# Reading a nanobody interface on a peptidylprolyl isomerase

The target was a peptidylprolyl isomerase from Myxococcales, or possibly one domain of it, and the binder was a nanobody.

Target sequence: MSERLRDAAIALGVAFGLGGCVLSTHTPPGTPPDVPEPPPATPVAEEDTGPRTIRARHVLVSFAGGTRAASYVTRTREEAYARASEIREQILAGEDFAEIAREYSDDRGSAQVGGELGEFKRNQMVKPFADAAFALEPGGVSEVIESEFGFHVIQRTE

Starting nanobody: QVQLQESGGGLVQAGGSLRLSCAASGTLLDFYDIGWYRQAPGKERELVAGIDSGGSTNYADSVKSRFTISRDNAKNTVYLQMNSLKPEDTAVYYCAAVKGTSIPRFYWGQGTQVTVSS

The two are predicted to dock like this:
Amino acid sequence: MSERLRDAAIALGVAFGLGGCVLSTHTPPGTPPDVPEPPPATPVAEEDTGPRTIRARHVLVSFAGGTRAASYVTRTREEAYARASEIREQILAGEDFAEIAREYSDDRGSAQVGGELGEFKRNQMVKPFADAAFALEPGGVSEVIESEFGFHVIQRTE
Amino acid sequence: QVQLQESGGGLVQAGGSLRLSCAASGTLLDFYDIGWYRQAPGKERELVAGIDSGGSTNYADSVKSRFTISRDNAKNTVYLQMNSLKPEDTAVYYCAAVKGTSIPRFYWGQGTQVTVSS
């Protein structure tokens, strides 16, 4: 199991869709992945600035040495970004998201059901994923989003 | 509907001990990875100790050798034994159940306050 830095978005070269990693860093293995922002210590009324839960699906493209990457994954981080970008273009061009997820997603649990993650709260997902997913309108498709698990293409379905 | 309830927090003198409990309802924890996390005011939440479904444990360097995580599946409960407590350990402690292999899904408890006075 791999370990990673909390500010990995910058270190992993979430270089904003330029197709290259400007900076590459790695961290020792050992700890669980980055956690979503915790709930407050005392009950606080939720801000009414967005949905409390959403429903979404995703395609994950992981890379060798990434957190929880399956042993069959040999692609580099740069190759993973390129593949995720191609997948996003296909989705935007009208290809069937569920078929793409079944064929290409490295999240094999959700891939079997077309990438479906079901309903979730913001704090149930890692921060980069949650931030991107909750910013979408229903039906919207995200940019290529990097987390410590790889690159995601997210579609909010509800 | 995973529901987690932490207990065992409180005020303790430096050098003292506390035992936190995380009791689950709505599911069995047998197949979850469980973590204890803490958040001090103005800081990000950090992993303190984790135990996977197979019983393997890991610890943050700052608590290694002082804290022990354990799991009792018959009671559907995870524990954090905290010894040799320091003022720096003051935080709200959260239990999380984590599901999923490639992208984890987190289920959080409400938190329990630990305050270590010098």
């Amino acid at each position: 199991m791999s370990e990673r830095l909390r500010d990995a978005a910058i270190a992993l070269g979430v270089a904003f869709g330029l197709g290259g990693c400007v900076l590459s860093t790695h961290t020792p293995p050992g700890t669980p992945p980055d956690v979503p922002e915790p709930p407050p210590a005392t009950p606080v009324a939720e801000e009414d600035t967005g949905p409390r839960t959403i429903r979404a699906r995703h395609v994950l493209v992981s890379f060798a040495g990434g957190t929880r990457a399956a042993s069959y994954v040999t692609r580099t981080r740069e190759e993973a970004y390129a593949r995720a970008s191609e997948i996003r273009e296909q989705i935007l061009a009208g290809e069937d998201f569920a078929e793409i997820a079944r064929e290409y997603s490295d999240d094999r649990g959700s891939a079997q059901v077309g990438g479906e993650l079901g309903e979730f709260k913001r704090n149930q997902m890692v921060k980069p994923f949650a931030d991107a997913a909750f910013a979408l309108e229903p039906g919207g498709v995200s940019e290529v989003i990097e987390s410590e698990f790889g690159f995601h293409v997210i579609q909010r379905t509800e | 509907q995973v529901q987690l309830q932490e207990s065992g927090g409180g005020l303790v003198q430096a050098g003292g001990s506390l035992r936190l409990s995380c009791a689950a309802s709505g599911t069995l924890l047998d197949f979850y990875d469980i973590g204890w996390y803490r958040q001090a005011p103005g800081k990000e939440r950090e992993l303190v100790a984790g135990i996977d479904s197979g019983g393997s444990t890991n610890y943050a360097d700052s608590v290694k050798s002082r804290f022990t995580i354990s799991r009792d599946n018959a009671k559907n409960t995870v524990y954090l034994q905290m010894n040799s407590l320091k003022p720096e350990d003051t935080a709200v402690y959260y239990c999380a159940a984590v599901k999923g292999t490639s992208i984890p899904r987190f289920y959080w408890g409400q938190g329990t306050q630990v305050t270590v006075s010098s």

The target's site combined strand residues (His58, Leu117, His152), helical residues (Asn123, Gln124, Phe129) and loops carrying Arg68, Asp106, Asp107, Met125, Phe149 and a proline-rich stretch from Pro36 to Pro40. Mutations always refer to the nanobody, numbered sequentially rather than by an antibody scheme. All structures and effects were computed, not determined by experiment.

## 1. Y107H

One would expect the Y107H candidate to bind far more weakly than the starting design. Tyr107, in CDR3, had only grazed the target's Gln124, yet with histidine no reliable complex emerged. So marginal a contact did not explain the loss.

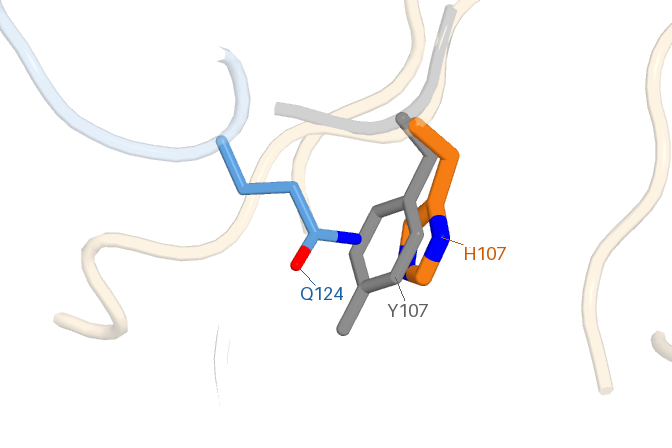
Y107H overlaid on the earlier pose near Gln124, with the old side chain gray, the new one orange and target residues blue. Throughout, dashed lines are the polar contacts of just the one model drawn; the discussion ignores those that don't recur across predictions.

## 2. S102V

Per the model, binding moved downward after S102V. In CDR3, Ser102 had hydrogen-bonded to the backbone of the target's Asp106 and rested against Asp107. Valine, lacking a hydroxyl, kept only the latter contact, which probably accounted for the decline. The nanobody also shifted: its Ile103 reached the target's His152, while its Trp108 left Pro39.

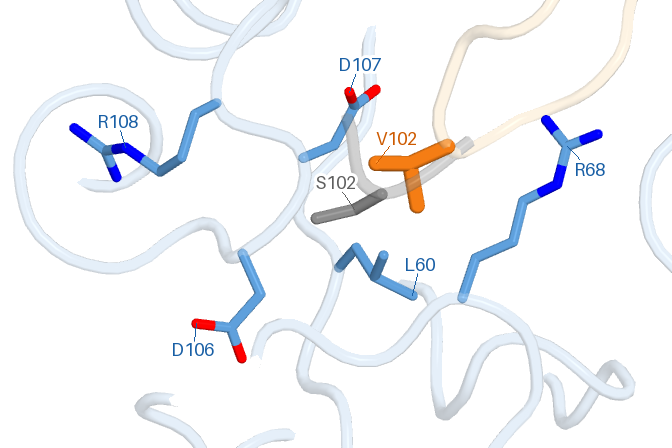
S102V with the target's Arg68, Asp106 and Asp107.

## 3. D33W

The predicted effect of D33W was that binding got neither stronger nor weaker. CDR1 traded a salt bridge with the target's Arg68 for tryptophan packing against Glu37, Pro38 and Pro39. As the nanobody repositioned, its Phe106 and Trp108 lost their proline contacts. Gains and losses apparently cancelled, and Asp33 was kept.

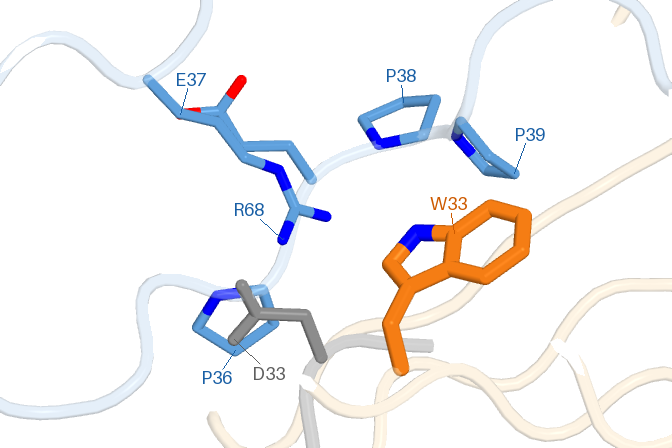
D33W with the target's Glu37, Pro38, Pro39 and Arg68.

## 4. F106E

One would expect F106E to weaken binding greatly. Phe106, in CDR3, had lain against the target's Pro36 and Gln124, with a main-chain hydrogen bond to the latter. Glutamate gave no dependable pose, plausibly because a charged group replaced the ring's broad nonpolar face.

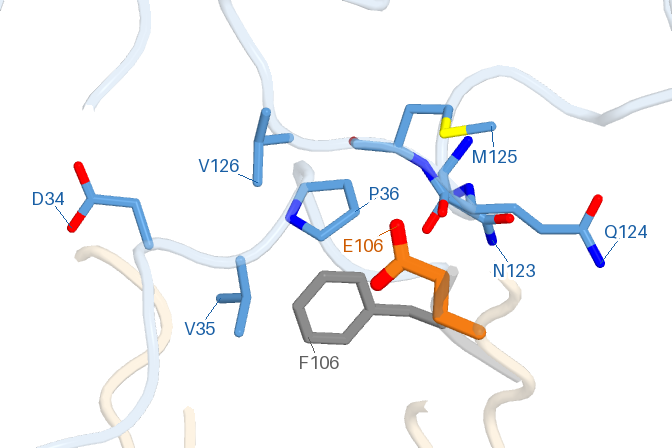
F106E overlaid on the earlier pose near the target's Pro36 and Gln124.

## 5. S102R

Per the model, binding fell steeply after S102R, and the complex became uncertain. Arginine might seem suited to the target's Asp106 and Asp107, but serine's hydrogen bond had been to backbone. As with valine, a small hydroxyl seemed hard to replace, and arginine's bulk may have added crowding.

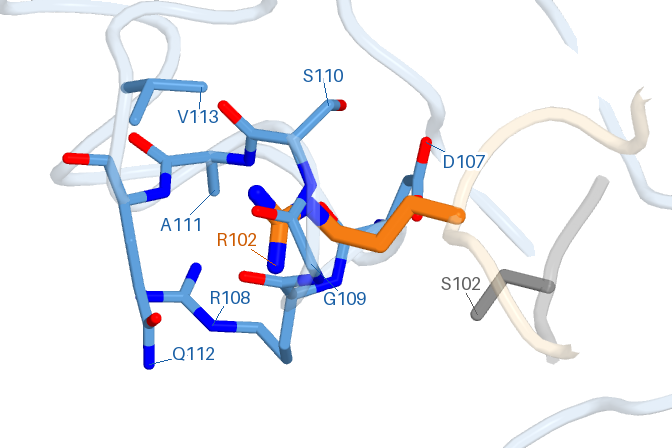
S102R overlaid on the earlier pose near the target's Asp107 and Arg108.

## 6. T101E

The predicted effect of T101E was much weaker binding. Thr101, in CDR3, had hydrogen-bonded through its backbone to the target's Arg68. Glutamate could in principle keep that bond and attract the arginine, yet no convincing pose formed. Its length may have disturbed the loop, though the contacts offered no explanation.

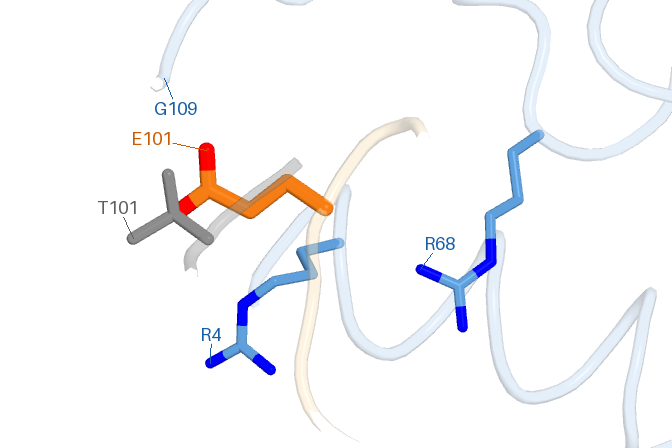
T101E with the target's Arg68 and Gly109.

## 7. D33S, N58G, S102N, F106D

One would expect this candidate, combining D33S, N58G, S102N and F106D, to bind far more weakly than the best design so far. It removed the acid paired with the target's Arg68, the serine bonded to Asp106 and the ring against Gln124, plus a CDR2 side chain that brushed Pro32. The nanobody could not be placed reliably, and no single mutation could be blamed.

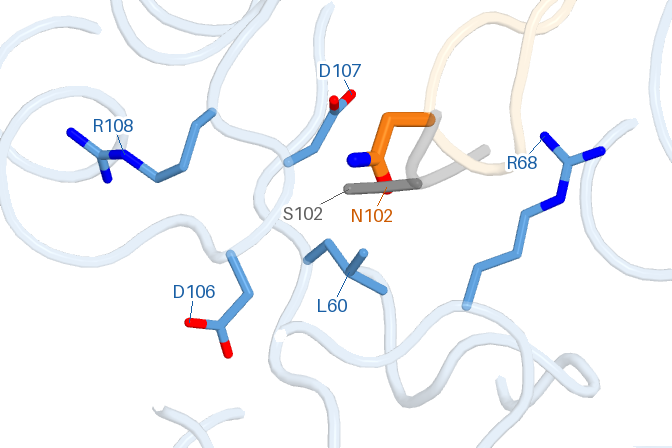
S102N overlaid on the earlier pose near the target's Asp106 and Asp107.

## 8. F106I

Per the model, binding dropped sharply after F106I, leaving no trustworthy pose. Isoleucine preserved hydrophobicity, but it is branched and smaller than phenylalanine. Together with the glutamate result, this suggested that the target's Pro36 and Gln124 suited a flat aromatic ring in particular.

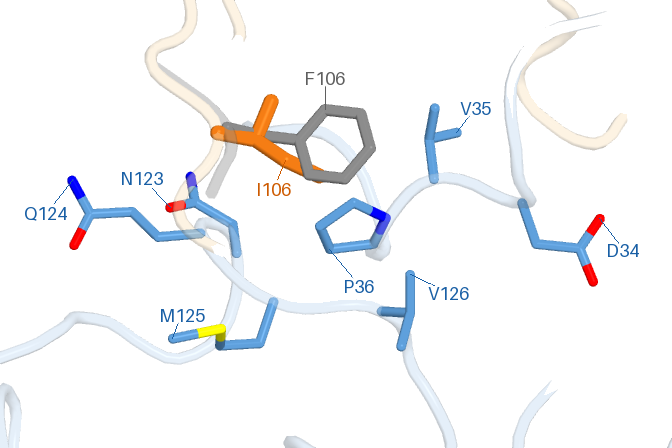
F106I overlaid on the earlier pose near the target's Pro36 and Gln124.

## 9. V98L, T101V, I103Y, P104S

The computed effect of V98L, T101V, I103Y and P104S, all in CDR3, was far weaker binding. Val98 had lacked a steady partner, whereas Thr101 had bonded to the target's Arg68, Ile103 had met His58 and Phe129, and Pro104 had met Phe149. No reliable complex remained. Adding hydroxyls to a largely nonpolar patch, or losing proline's rigidity, could have contributed.

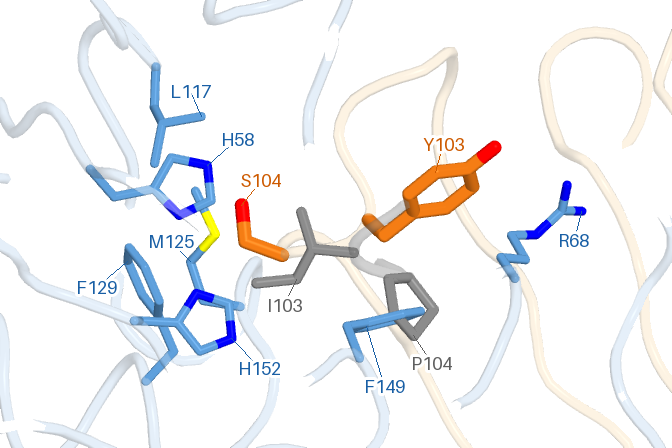
I103Y and P104S with the target's His58, Phe129 and Phe149.

## 10. V98G, G100S, S102G, R105Y

One would expect V98G, G100S, S102G and R105Y together to weaken binding greatly. Gly100 had bonded through its backbone to the target's Arg68, Ser102 to Asp106, and Arg105 to Leu117. The candidate had no credible pose. Redistributing flexible glycines may have reshaped CDR3, but the individual effects were inseparable.

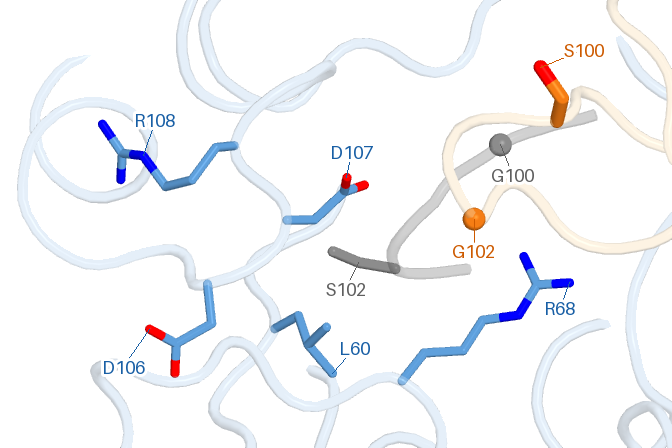
S102G and G100S overlaid on the earlier pose near the target's Arg68 and Asp106.

## 11. R105G

Per the model, binding moved far downward after R105G. Besides bonding to the backbone of the target's Leu117, this CDR3 arginine had lain along Phe120, Gln124 and Met125. With glycine the pose became uncertain, perhaps because all side-chain packing vanished and the loop loosened.

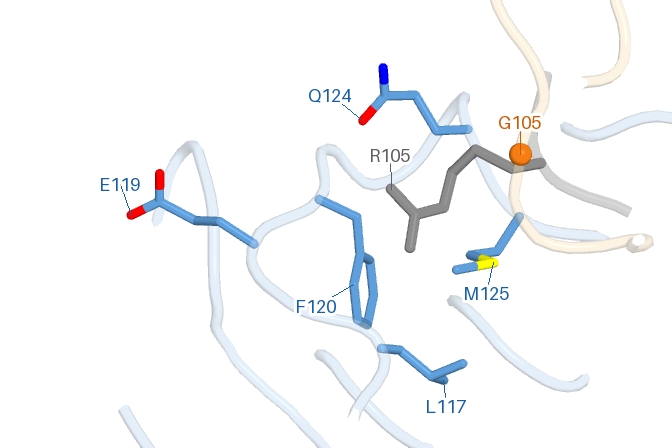
R105G overlaid on the earlier pose near the target's Leu117, Phe120, Gln124 and Met125.

## 12. D52T, T101D, I103F, R105I

The predicted effect of D52T, T101D, I103F and R105I was stronger binding, and this candidate became the best design so far. Where Ile103 had reached the target's His58 and Phe129, phenylalanine also engaged Asp107, Leu117, Met125, Phe149 and His152, apparently filling a largely hydrophobic pocket. Ile105 retained only the Met125 contact, so arginine was dispensable in this setting. Asp101 kept the backbone bond to the target's Arg68, suggesting that charge alone had not been glutamate's problem. Position 52, in CDR2, had no consistent partner before or after.

Nearby, the nanobody's Ser102 left Asp107 and bonded to Arg68's backbone, its Pro104 met Arg68, and its Phe106 added a hydrogen bond to Gln124. Phe103 was an attractive explanation, but no candidate isolated it.

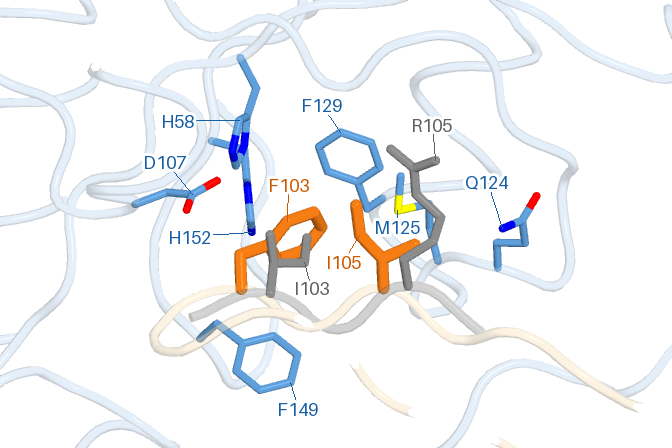
I103F and R105I with the target's His58, Met125, Phe129, Phe149 and His152.

## 13. V98I

One would expect the V98I candidate to bind more tightly than the best design so far, which it replaced. In CDR3, valine had only skimmed the target's Arg68, while the larger isoleucine settled against Pro39, a nonpolar pairing that probably helped. The nanobody adjusted its position: its Phe106 moved from the target's Pro36 to Pro40, and its Trp108 left Pro39.

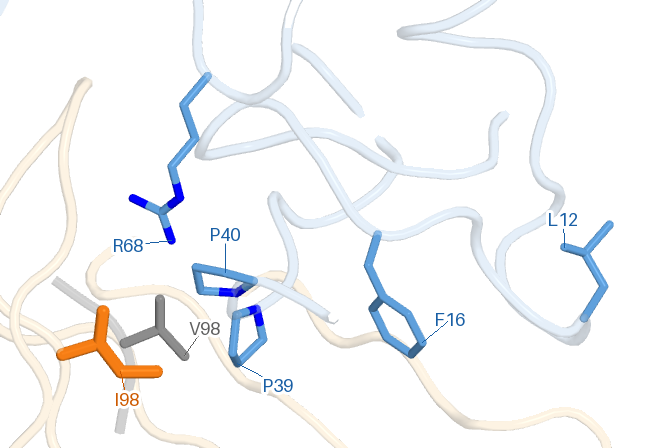
V98I with the target's Pro39, Pro40 and Arg68.

## 14. N58S, G100I, P104A, Y107K

Per the model, binding declined steeply after N58S, G100I, P104A and Y107K, with no dependable pose. Asn58 and Tyr107 had touched the target only lightly, but Gly100 had bonded to Arg68, and Pro104 had nestled against Pro40, Arg68 and Phe149. Replacing glycine and proline may have distorted CDR3, although Tyr107 had also been sensitive on its own.

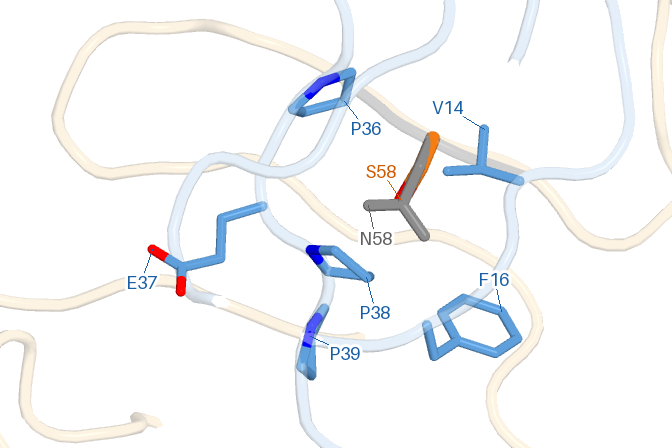
N58S overlaid on the earlier pose near the target's Val14, Phe16, Pro36 and Pro38.

## 15. D33W, D101E, F103K, F106I

The expected effect of D33W, D101E, F103K and F106I was much weaker binding, and no reliable complex formed. The salt bridge to the target's Arg68 and the ring against Pro40 and Gln124 were removed, while lysine brought charge to the pocket position. Glu101 and Ile106 had each been damaging alone earlier, so lysine's share was unknown.

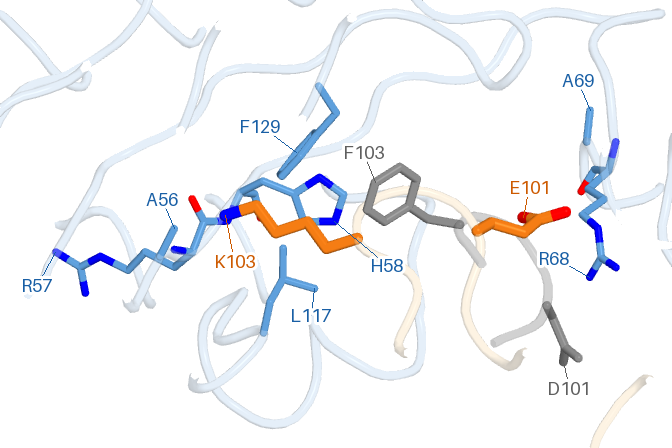
F103K and D101E overlaid on the earlier pose near the target's His58, Arg68, Leu117 and Phe129.

## 16. L29I

One would expect the L29I candidate to bind about as tightly as the best design so far. Neither isomer at this CDR1 position made lasting contact with the target, which fitted the neutral result despite some movement of the nanobody. Leu29 was retained.

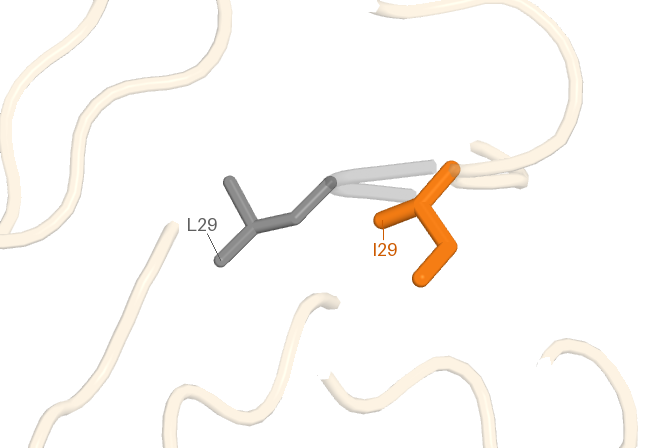
L29I, with no target residue close enough to be drawn.

## What the target favored

The best design overall was candidate 13, carrying D52T, V98I, T101D, I103F and R105I. It had a confidently modelled interface and was predicted to bind far better than the start.

Final sequence: QVQLQESGGGLVQAGGSLRLSCAASGTLLDFYDIGWYRQAPGKERELVAGITSGGSTNYADSVKSRFTISRDNAKNTVYLQMNSLKPEDTAVYYCAAIKGDSFPIFYWGQGTQVTVSS

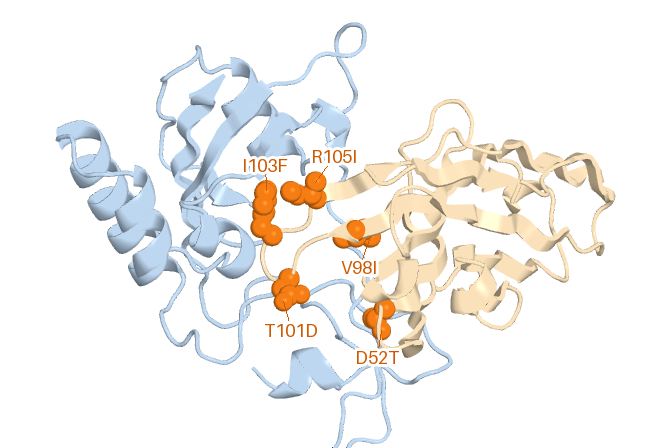
The final complex, with the target pale blue, the nanobody pale orange and side chains differing from the start as orange spheres.

The predictions favored an interface carried by CDR3: Phe103 in the pocket around the target's His58 and Phe129, Pro104 against Phe149, Ile105 against Met125, and aromatic Phe106 beside Gln124. Nonpolar Ile98, joined by framework Tyr37 and Leu47, covered the target's Pro39.

On the polar side, they favored a small hydroxyl at nanobody position 102, bonding to the target's backbone, and backbone bonds from positions 100 and 101 to Arg68. Asp33 supplied a salt bridge, although tryptophan did about as well.

They argued against valine or arginine at 102, glutamate at 101, glycine at 105, glutamate or isoleucine at 106, and histidine in place of the lightly contacting Tyr107.